# Antibody substitutions against a phage head-tail adaptor

The target is a phage head-tail adaptor from a marine sediment metagenome, possibly a single domain of it: MGISTRFLNRDVEVKRLTYSGTPKKGVFGVVATFKGYLRPLTEVQASANGFQFGQGFSLLADESADIKESDEITIEGKKYKVQGVANHDRGGLQHKRAILSLPEKQ

The starting antibody Fv, with heavy and light chains each numbered sequentially: VH: EVQLVESGGGLVQPGGSLRLSCAASGFTISDYSIHWVRQAPGKGLEWVAEFDPDDDDTYYADSVKGRFTISADTSKNTAYLQMNSLRAEDTAVYYCARDVYRILPKGIVRALQYWGQGTLVTVSS VL: DIQMTQSPSSLSASVGDRVTITCRASQSIYYALAWYQQKPGKAPKLLIYSASTLQSGVPSRFSGSRSGTDFTLTISSLQPEDFATYYCQQTVSDSWTFGQGTKVEIK

In silico complex, binder last:
């Protein structure tokens, strides 16, 4: 049902507004790429995050992944908004879990 | 060193309930995903459920969704499978297993690395 | 769901034989495949994960490989303790699936 690609390690491209230079100038562009594991949120998880079922995803990535709240990410040409990022630990190895939403219209 | 021991299996009538336990030793259960996998007599392996310690997330096979609940009690280092509305087709040996579940820069690695001995659940009249 | 199709369903072999078991995924799973060995009355034992990485303590006569959606478990020189049923498993989706198993019997 249009969700099979979320089951594989995927190339993730992150875009963000950054400021640099003198005077400061905003540039919206790619800031990072990394491998991520995309899972759809369950019905319970979606409800807890204020999404309808099928509208939210979790993205797992290594602790070094440069991903932050409000980033725009692209996975296989599809865009997502990062709603939040949390750090987690598994057997002494840290990783990131990001909550993603689909844009309102794409 | 790493051990998983299942208990709580037995004979139950259709529509009944059982709770299986998976006692872990040699590791802290809240650091790893724990799965239940079942095997009907003379049949292959079927994945049943996952407890993911990232925000205590749970996942279920369609065949058990709404009837089974996986949980964990960190203070007892034990995972559970609450099985309700049991059917004859739920008859199987139930194994618990610990997931490798390593998230690395090159990607995620998952596999059921350590397994318990299994506990038999028989659902019949 | 991703279907995992193993072949053969069973085979007979002698000690010292080279044994090959294949598993085909119904769609791309990249390298997210594990192999397990199960003896009668025992729990499955992890042999290989990520298609080709040997689990700790597994003899080097076991190896795994991938060609597209086709995966192969090879036992280079079958030993008496290798007579068992072998399962592949995709580890990419939220609804994990196993192959139906391959029974390796003594000839």

Every structure and outcome described here is a model's prediction, and none comes from an experiment.

## Heavy D54S

Is predicted binding better after heavy D54S, or not? It is not; it is worse.

In the parent sequence, heavy Asp54 in CDR-H2 forms a salt bridge with the target's Arg90, hydrogen-bonds to His95 and rests against His88. The serine mutant cannot be placed reliably on the target, so its contacts are unknown. Serine is shorter and uncharged, which suggests that this basic patch needs the carboxylate. Asp54 stays.

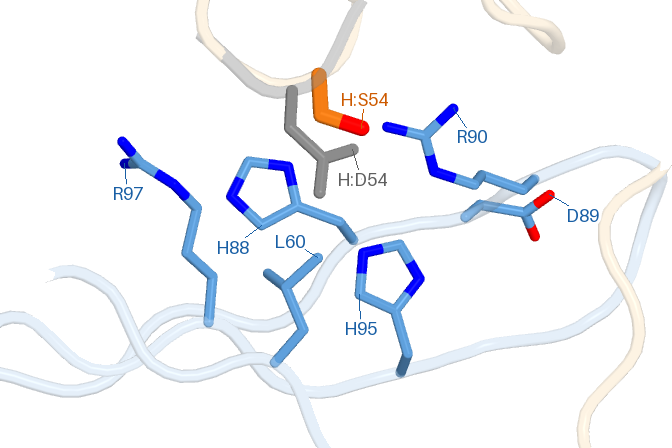
Heavy D54S laid onto the parent's pose near the target's His88, Arg90, His95 and Arg97, with the old side chain gray, the new one orange and target residues blue. Throughout, dashed lines are the polar contacts of just the one model drawn; the text follows the consensus of the predictions, so the two can differ.

## Light V92D

With light V92D swapped in, is the antibody expected to hold the target any differently? Yes, it is predicted to hold on far better.

Light Val92 in CDR-L3 simply leans on the target's Leu8. Aspartate forms a salt bridge with the target's Arg10, and its backbone hydrogen-bonds to that of Leu8. The new charge pairing probably outweighs the hydrogen bonds lost elsewhere, from heavy Asp31 to the target's Gly91 and from heavy Tyr101 to its Arg39. This mutant becomes the parent sequence.

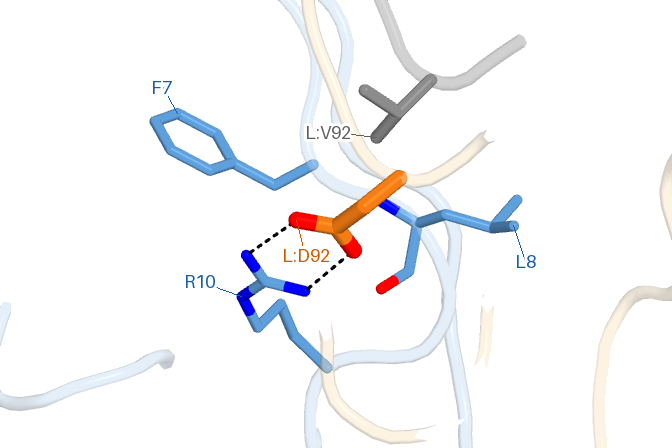
Light V92D beside the target's Phe7, Leu8 and Arg10.

## Heavy D55Y

Is heavy D55Y a favourable substitution for modelled binding? No, it is unfavourable.

In the current parent, heavy Asp55 in CDR-H2 pairs with the target's Arg39. Tyrosine gives up that salt bridge and lies against Arg97 instead. Light Ser93 and Asp94 pick up polar contacts with the target's Arg6, while light Asp92 loses its backbone bond to Leu8. A ring against an arginine seems a poor trade for an opposite charge here, and Asp55 is kept.

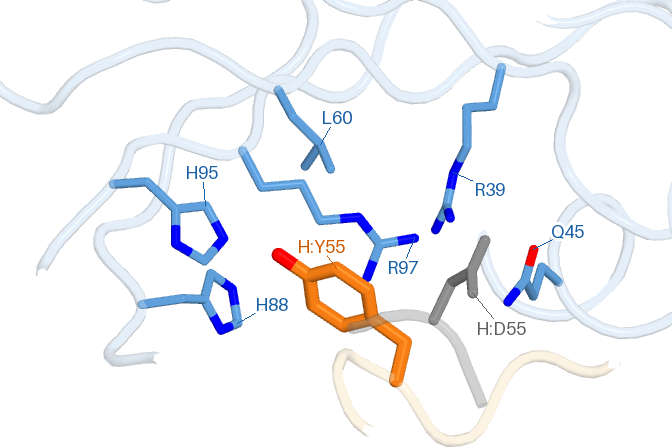
Heavy D55Y among the target's Arg39, Gln45, His88, His95 and Arg97.

## Heavy G107F

Should heavy G107F be considered a downgrade from the parent sequence? Yes, it is a predicted downgrade.

Heavy Gly107 in CDR-H3 only grazes the target's Asn9 and Lys35, and phenylalanine does no more despite its size. The contacts do not explain the decline. Glycine may allow a loop shape that phenylalanine resists, but that is conjecture. Gly107 remains.

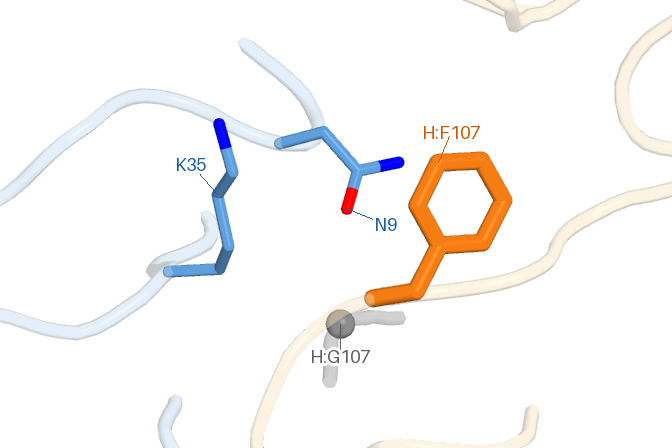
Heavy G107F near the target's Asn9 and Lys35.

## Light D94P

After light D94P, does computed binding go down? No, it goes up instead.

Light Asp94 in CDR-L3 hydrogen-bonds to the target's Ser4, Thr5 and Arg6. Proline exchanges these bonds for nonpolar contact with the target's Phe7, which heavy Tyr59 now meets as well. The hydrogen bonds from heavy Asp31 to Gly91 and heavy Tyr101 to Arg39 return. Meanwhile, heavy Glu50 and Tyr59 let go of the target's Arg6, and heavy Ile108 leaves Leu8.

Proline's ring suits an aromatic neighbour and may stiffen the antibody loop, though with so much rearrangement the cause is uncertain. The parent sequence now carries both V92D and D94P.

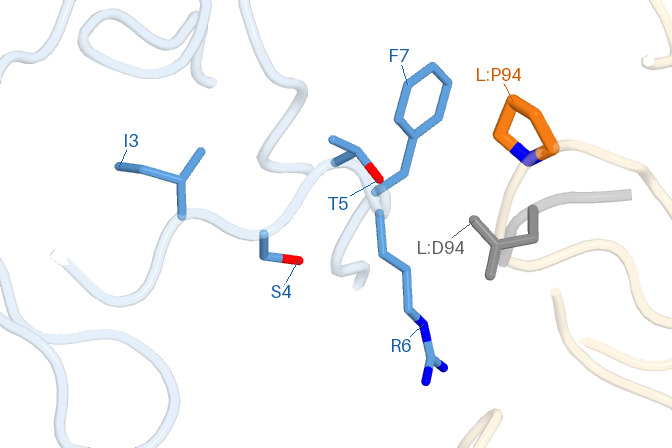
Light D94P alongside the target's Ile3, Ser4, Thr5, Arg6 and Phe7.

## Light D92Y

Does light D92Y improve predicted binding, or not? It does not; the mutant is far worse.

In the new parent, light Asp92 forms salt bridges with the target's Arg6 and Arg10, and its backbone hydrogen-bonds to Tyr37. With tyrosine, no dependable binding arrangement emerges. Lost charge, added bulk or both could be responsible. The substitution is dropped.

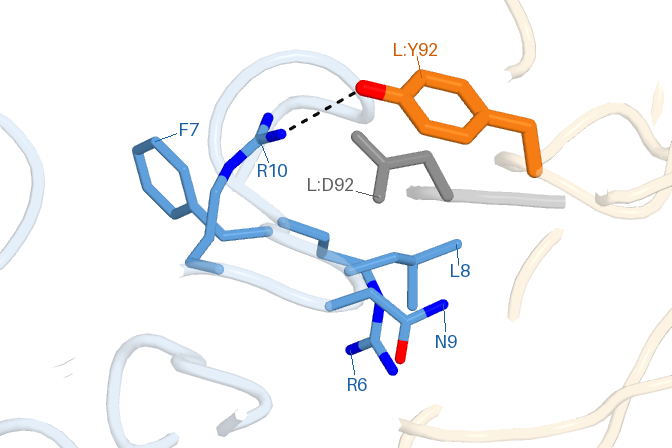
Light D92Y beside the target segment from Arg6 to Arg10.

## Light D92W

If light D92W is swapped in, does the modelled hold on the target change? Yes, it weakens greatly.

Tryptophan removes the same CDR-L3 salt bridges to the target's Arg6 and Arg10, and the model of the complex is again too uncertain to read. Aromatic rings can stack against arginines, but here they apparently cannot replace an acid. Asp92 stays.

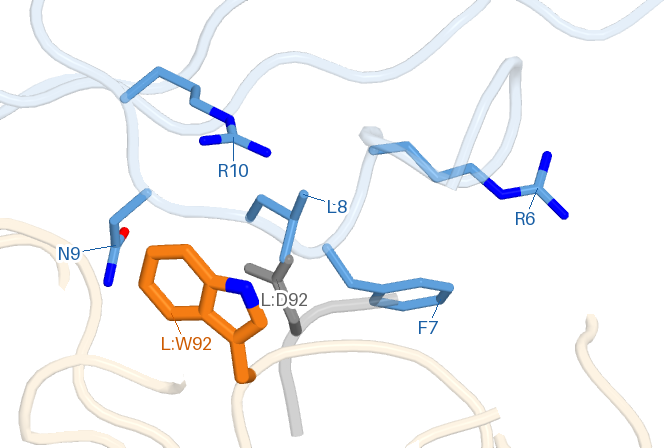
Light D92W with the target's Arg6, Phe7, Leu8, Asn9 and Arg10.

## Heavy Y101L

Is heavy Y101L expected to favour binding? No, it is strongly unfavourable.

Heavy Tyr101 in CDR-H3 nestles against the target's Tyr37, Leu60 and Arg90 and hydrogen-bonds to Arg39. Leucine merely brushes Arg90 and Leu93. Heavy Asp57 gains a salt bridge to Arg39, but other contacts slip, including that of light Ser28 with the target's Arg6. Leucine is hydrophobic, yet it lacks tyrosine's reach, flat ring and hydroxyl, which probably explains the loss. Tyr101 is retained.

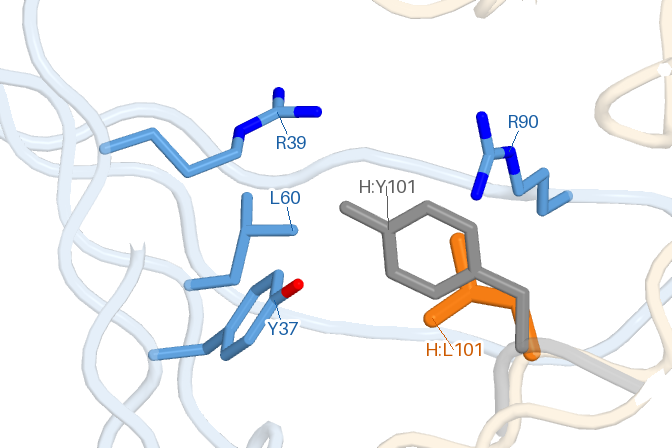
Heavy Y101L among the target's Tyr37, Arg39, Leu60 and Arg90.

## Light S28Y

Does light S28Y count as a step down from the parent sequence? Yes, the prediction makes it a large one.

Light Ser28 in CDR-L1 uses its backbone to hydrogen-bond to the target's Arg6 and Arg10. Tyrosine keeps no lasting contact with the target. Light Tyr30 gains a hydrogen bond to the target's Glu76, but light Asp92 loses its bond to Tyr37 and light Ser93 its bond to the Phe7 backbone. A large side chain may shift the light chain enough to break these backbone contacts. Ser28 stays.

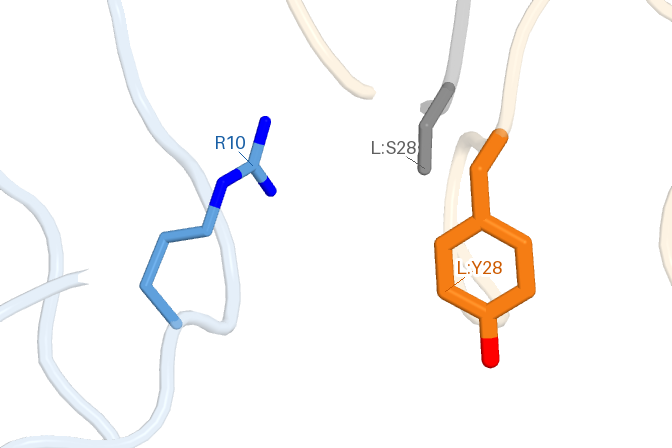
Light S28Y near the target's Arg10.

## Light S28R

Does predicted binding fall after light S28R? Yes, it falls steeply.

Arginine also loses serine's backbone bonds to the target's Arg6 and Arg10 and finds no stable partner. The changes at light Tyr30, Asp92 and Ser93 recur, while heavy Asp54 gains a hydrogen bond to the target's His95 and heavy Asp57 leaves Thr42. Charge repulsion may contribute, but neutral tyrosine does similar damage, so size is the likelier shared cause. The parent sequence is unchanged.

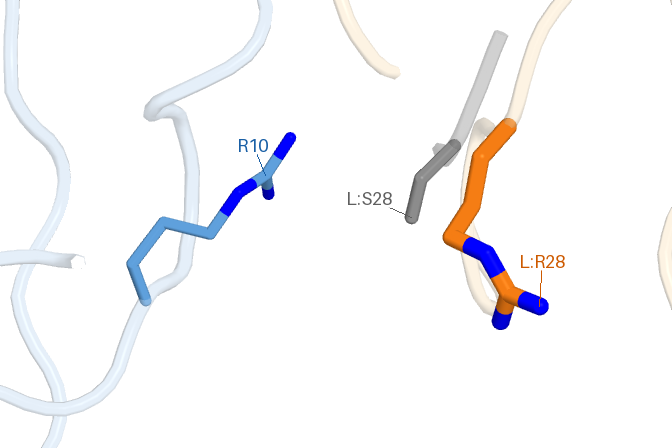
Light S28R near the target's Arg10.

## Heavy R110M

Is computed binding better with heavy R110M, or not? No, it is much worse.

Heavy Arg110 in CDR-H3 both lies against the target's Tyr37 and hydrogen-bonds to it. The methionine mutant has no trustworthy modelled position on the target. Methionine keeps a long, flexible chain but lacks the guanidinium group, so length alone appears insufficient. Arg110 is kept.

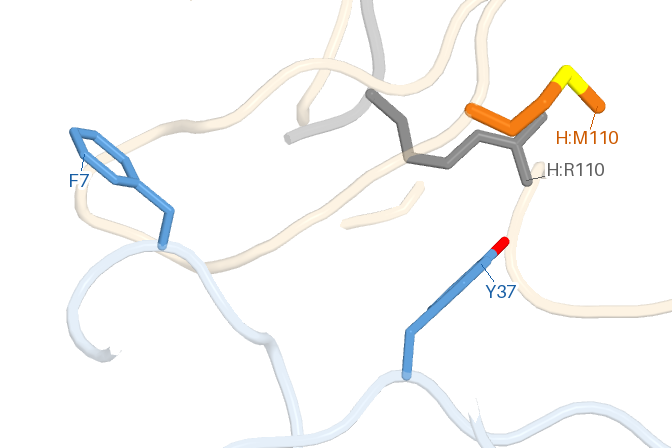
Heavy R110M with the target's Phe7 and Tyr37.

## Light D92L

Would the antibody grip the target differently with light D92L? Yes, its predicted grip is far weaker.

Leucine is much closer to aspartate in size than the aromatic residues are, but it cannot form salt bridges with the target's Arg6 and Arg10. Once more, the model cannot settle how the partners meet. This points toward missing charge as the main problem at this CDR-L3 position, and Asp92 remains.

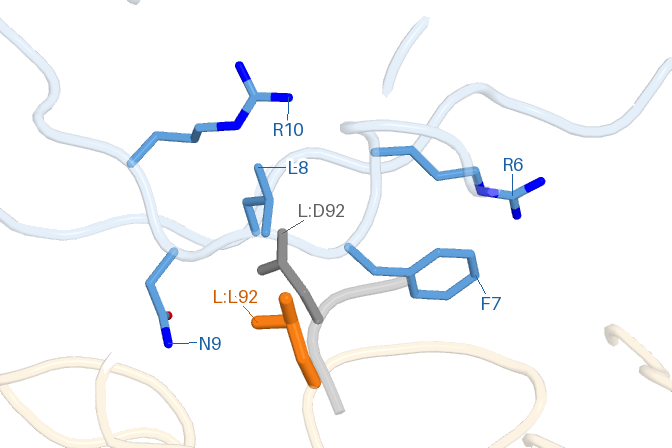
Light D92L beside the target's residues Arg6 through Arg10.

## Heavy R110F

Is heavy R110F a helpful substitution for modelled binding? No, it is very harmful.

Phenylalanine could in principle stack with the target's Tyr37, but it cannot supply arginine's hydrogen bond, and the predicted complex is unreliable. Taken with methionine, this suggests that the position needs arginine's charged, hydrogen-bonding tip as well as its contact surface. The substitution is discarded.

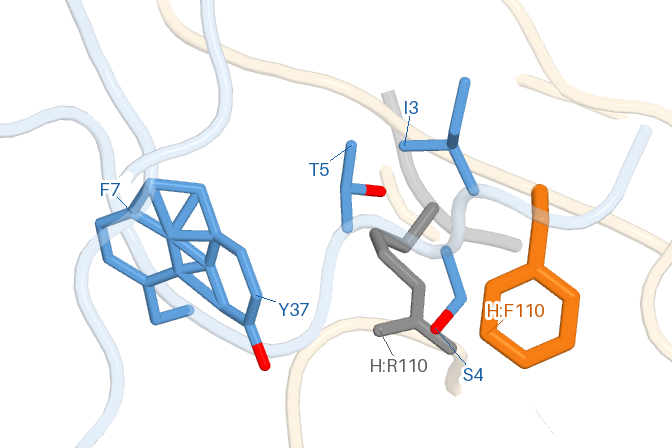
Heavy R110F with the target's Ile3, Ser4, Thr5, Phe7 and Tyr37.

## Heavy Y101G

Is heavy Y101G a downgrade relative to the parent sequence? Yes, a severe downgrade is predicted.

Glycine removes the whole CDR-H3 side chain that touches the target's Tyr37, Leu60 and Arg90 and bonds to Arg39. No credible placement of the antibody results. Since leucine also fares badly, Tyr101 looks like an anchor of the interface, and it stays.

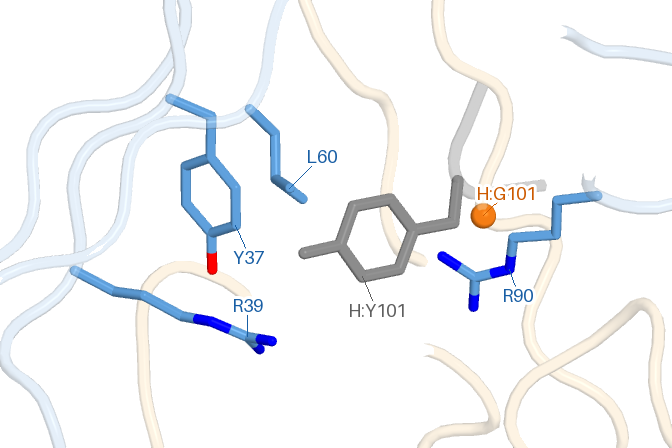
Heavy Y101G with the target's Tyr37, Arg39, Leu60 and Arg90.

## Light D92A

After light D92A, does expected binding decline? Yes, it declines sharply.

Alanine touches the target's Phe7 and makes a backbone hydrogen bond with Leu8, but the salt bridges to Arg6 and Arg10 are gone. Heavy Asp55 gains a salt bridge to the target's Arg39, while heavy Asp31, Asp57 and Arg110 lose close contact with Gly91, Thr42 and Tyr37, respectively.

Alanine is too small for crowding to be a likely cause. Valine, tyrosine, tryptophan, leucine and alanine all do worse than aspartate here, and what they share is a lack of negative charge. Asp92 is retained.

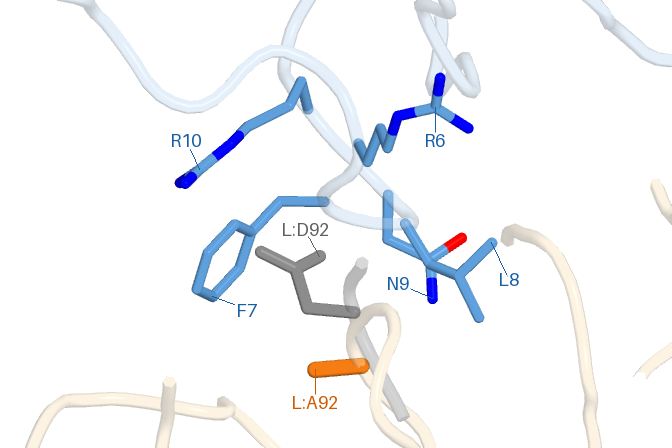
Light D92A next to the target's Arg6, Phe7, Leu8, Asn9 and Arg10.

## Heavy D52Y

Is predicted binding improved by heavy D52Y, or not? It is not; it is far worse.

Heavy Asp52 in CDR-H2 forms salt bridges with the target's Arg39 and Arg90. Tyrosine still hydrogen-bonds to Arg90 and rests against it, and heavy Asp55 takes up a salt bridge with Arg39. However, heavy Asp31 loses its backbone bond to the target's Gly91, and heavy Ile108 leaves Gly36. A compact acid shared between the arginines seems hard to replace with a bulky neutral ring. Asp52 stays.

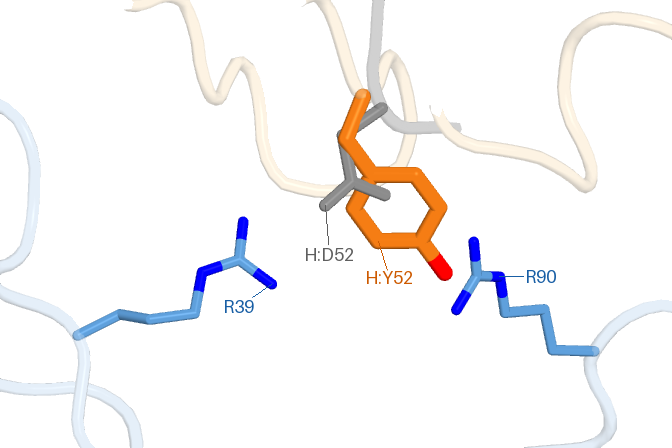
Heavy D52Y with the target's Arg39 and Arg90.

## The best design and what the target favours

The best design carries light V92D and D94P with an unchanged heavy chain. It is predicted to bind far better than the starting antibody, although its modelled interface is only moderately certain.

Its sequence is: VH: EVQLVESGGGLVQPGGSLRLSCAASGFTISDYSIHWVRQAPGKGLEWVAEFDPDDDDTYYADSVKGRFTISADTSKNTAYLQMNSLRAEDTAVYYCARDVYRILPKGIVRALQYWGQGTLVTVSS VL: DIQMTQSPSSLSASVGDRVTITCRASQSIYYALAWYQQKPGKAPKLLIYSASTLQSGVPSRFSGSRSGTDFTLTISSLQPEDFATYYCQQTDSPSWTFGQGTKVEIK

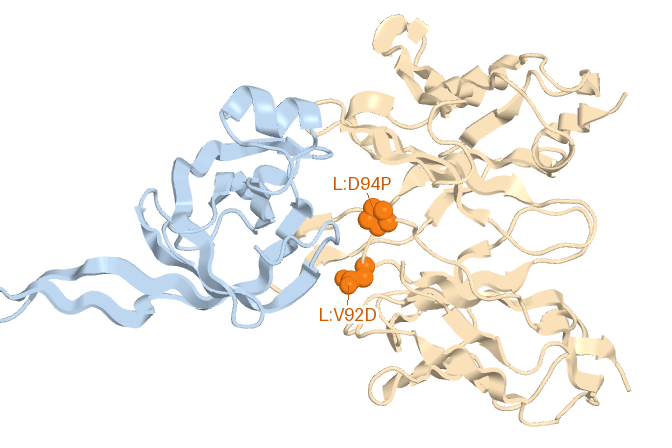
The whole final complex, with the target pale blue, the antibody pale orange and the side chains that differ from the start shown as orange spheres.

Above all, the predictions favour acids placed against the target's arginines. Light Asp92 pairs with Arg6 and Arg10. In the final model, heavy Asp52 pairs with Arg39 and Arg90, heavy Asp54 with Arg39 and Arg97, and heavy Asp55 with Arg97. Some partners shift between models, but every neutral replacement tried at these positions does worse.

The target's Tyr37 and its neighbours favour side chains that combine close contact with hydrogen bonding, namely tyrosine at heavy 101 and arginine at heavy 110. Heavy Ile103 and Ile108 add nonpolar contact around the target's Leu60 and Tyr37, though neither is tested. Beside the target's Phe7, proline at light 94 is preferred to aspartate, so an acid is not the best choice everywhere.

The predictions argue against neutralizing the paired acids, reducing heavy Tyr101 to leucine or glycine, making heavy 110 purely hydrophobic, and putting bulky side chains at light 28 or heavy 107, where small residues fare better.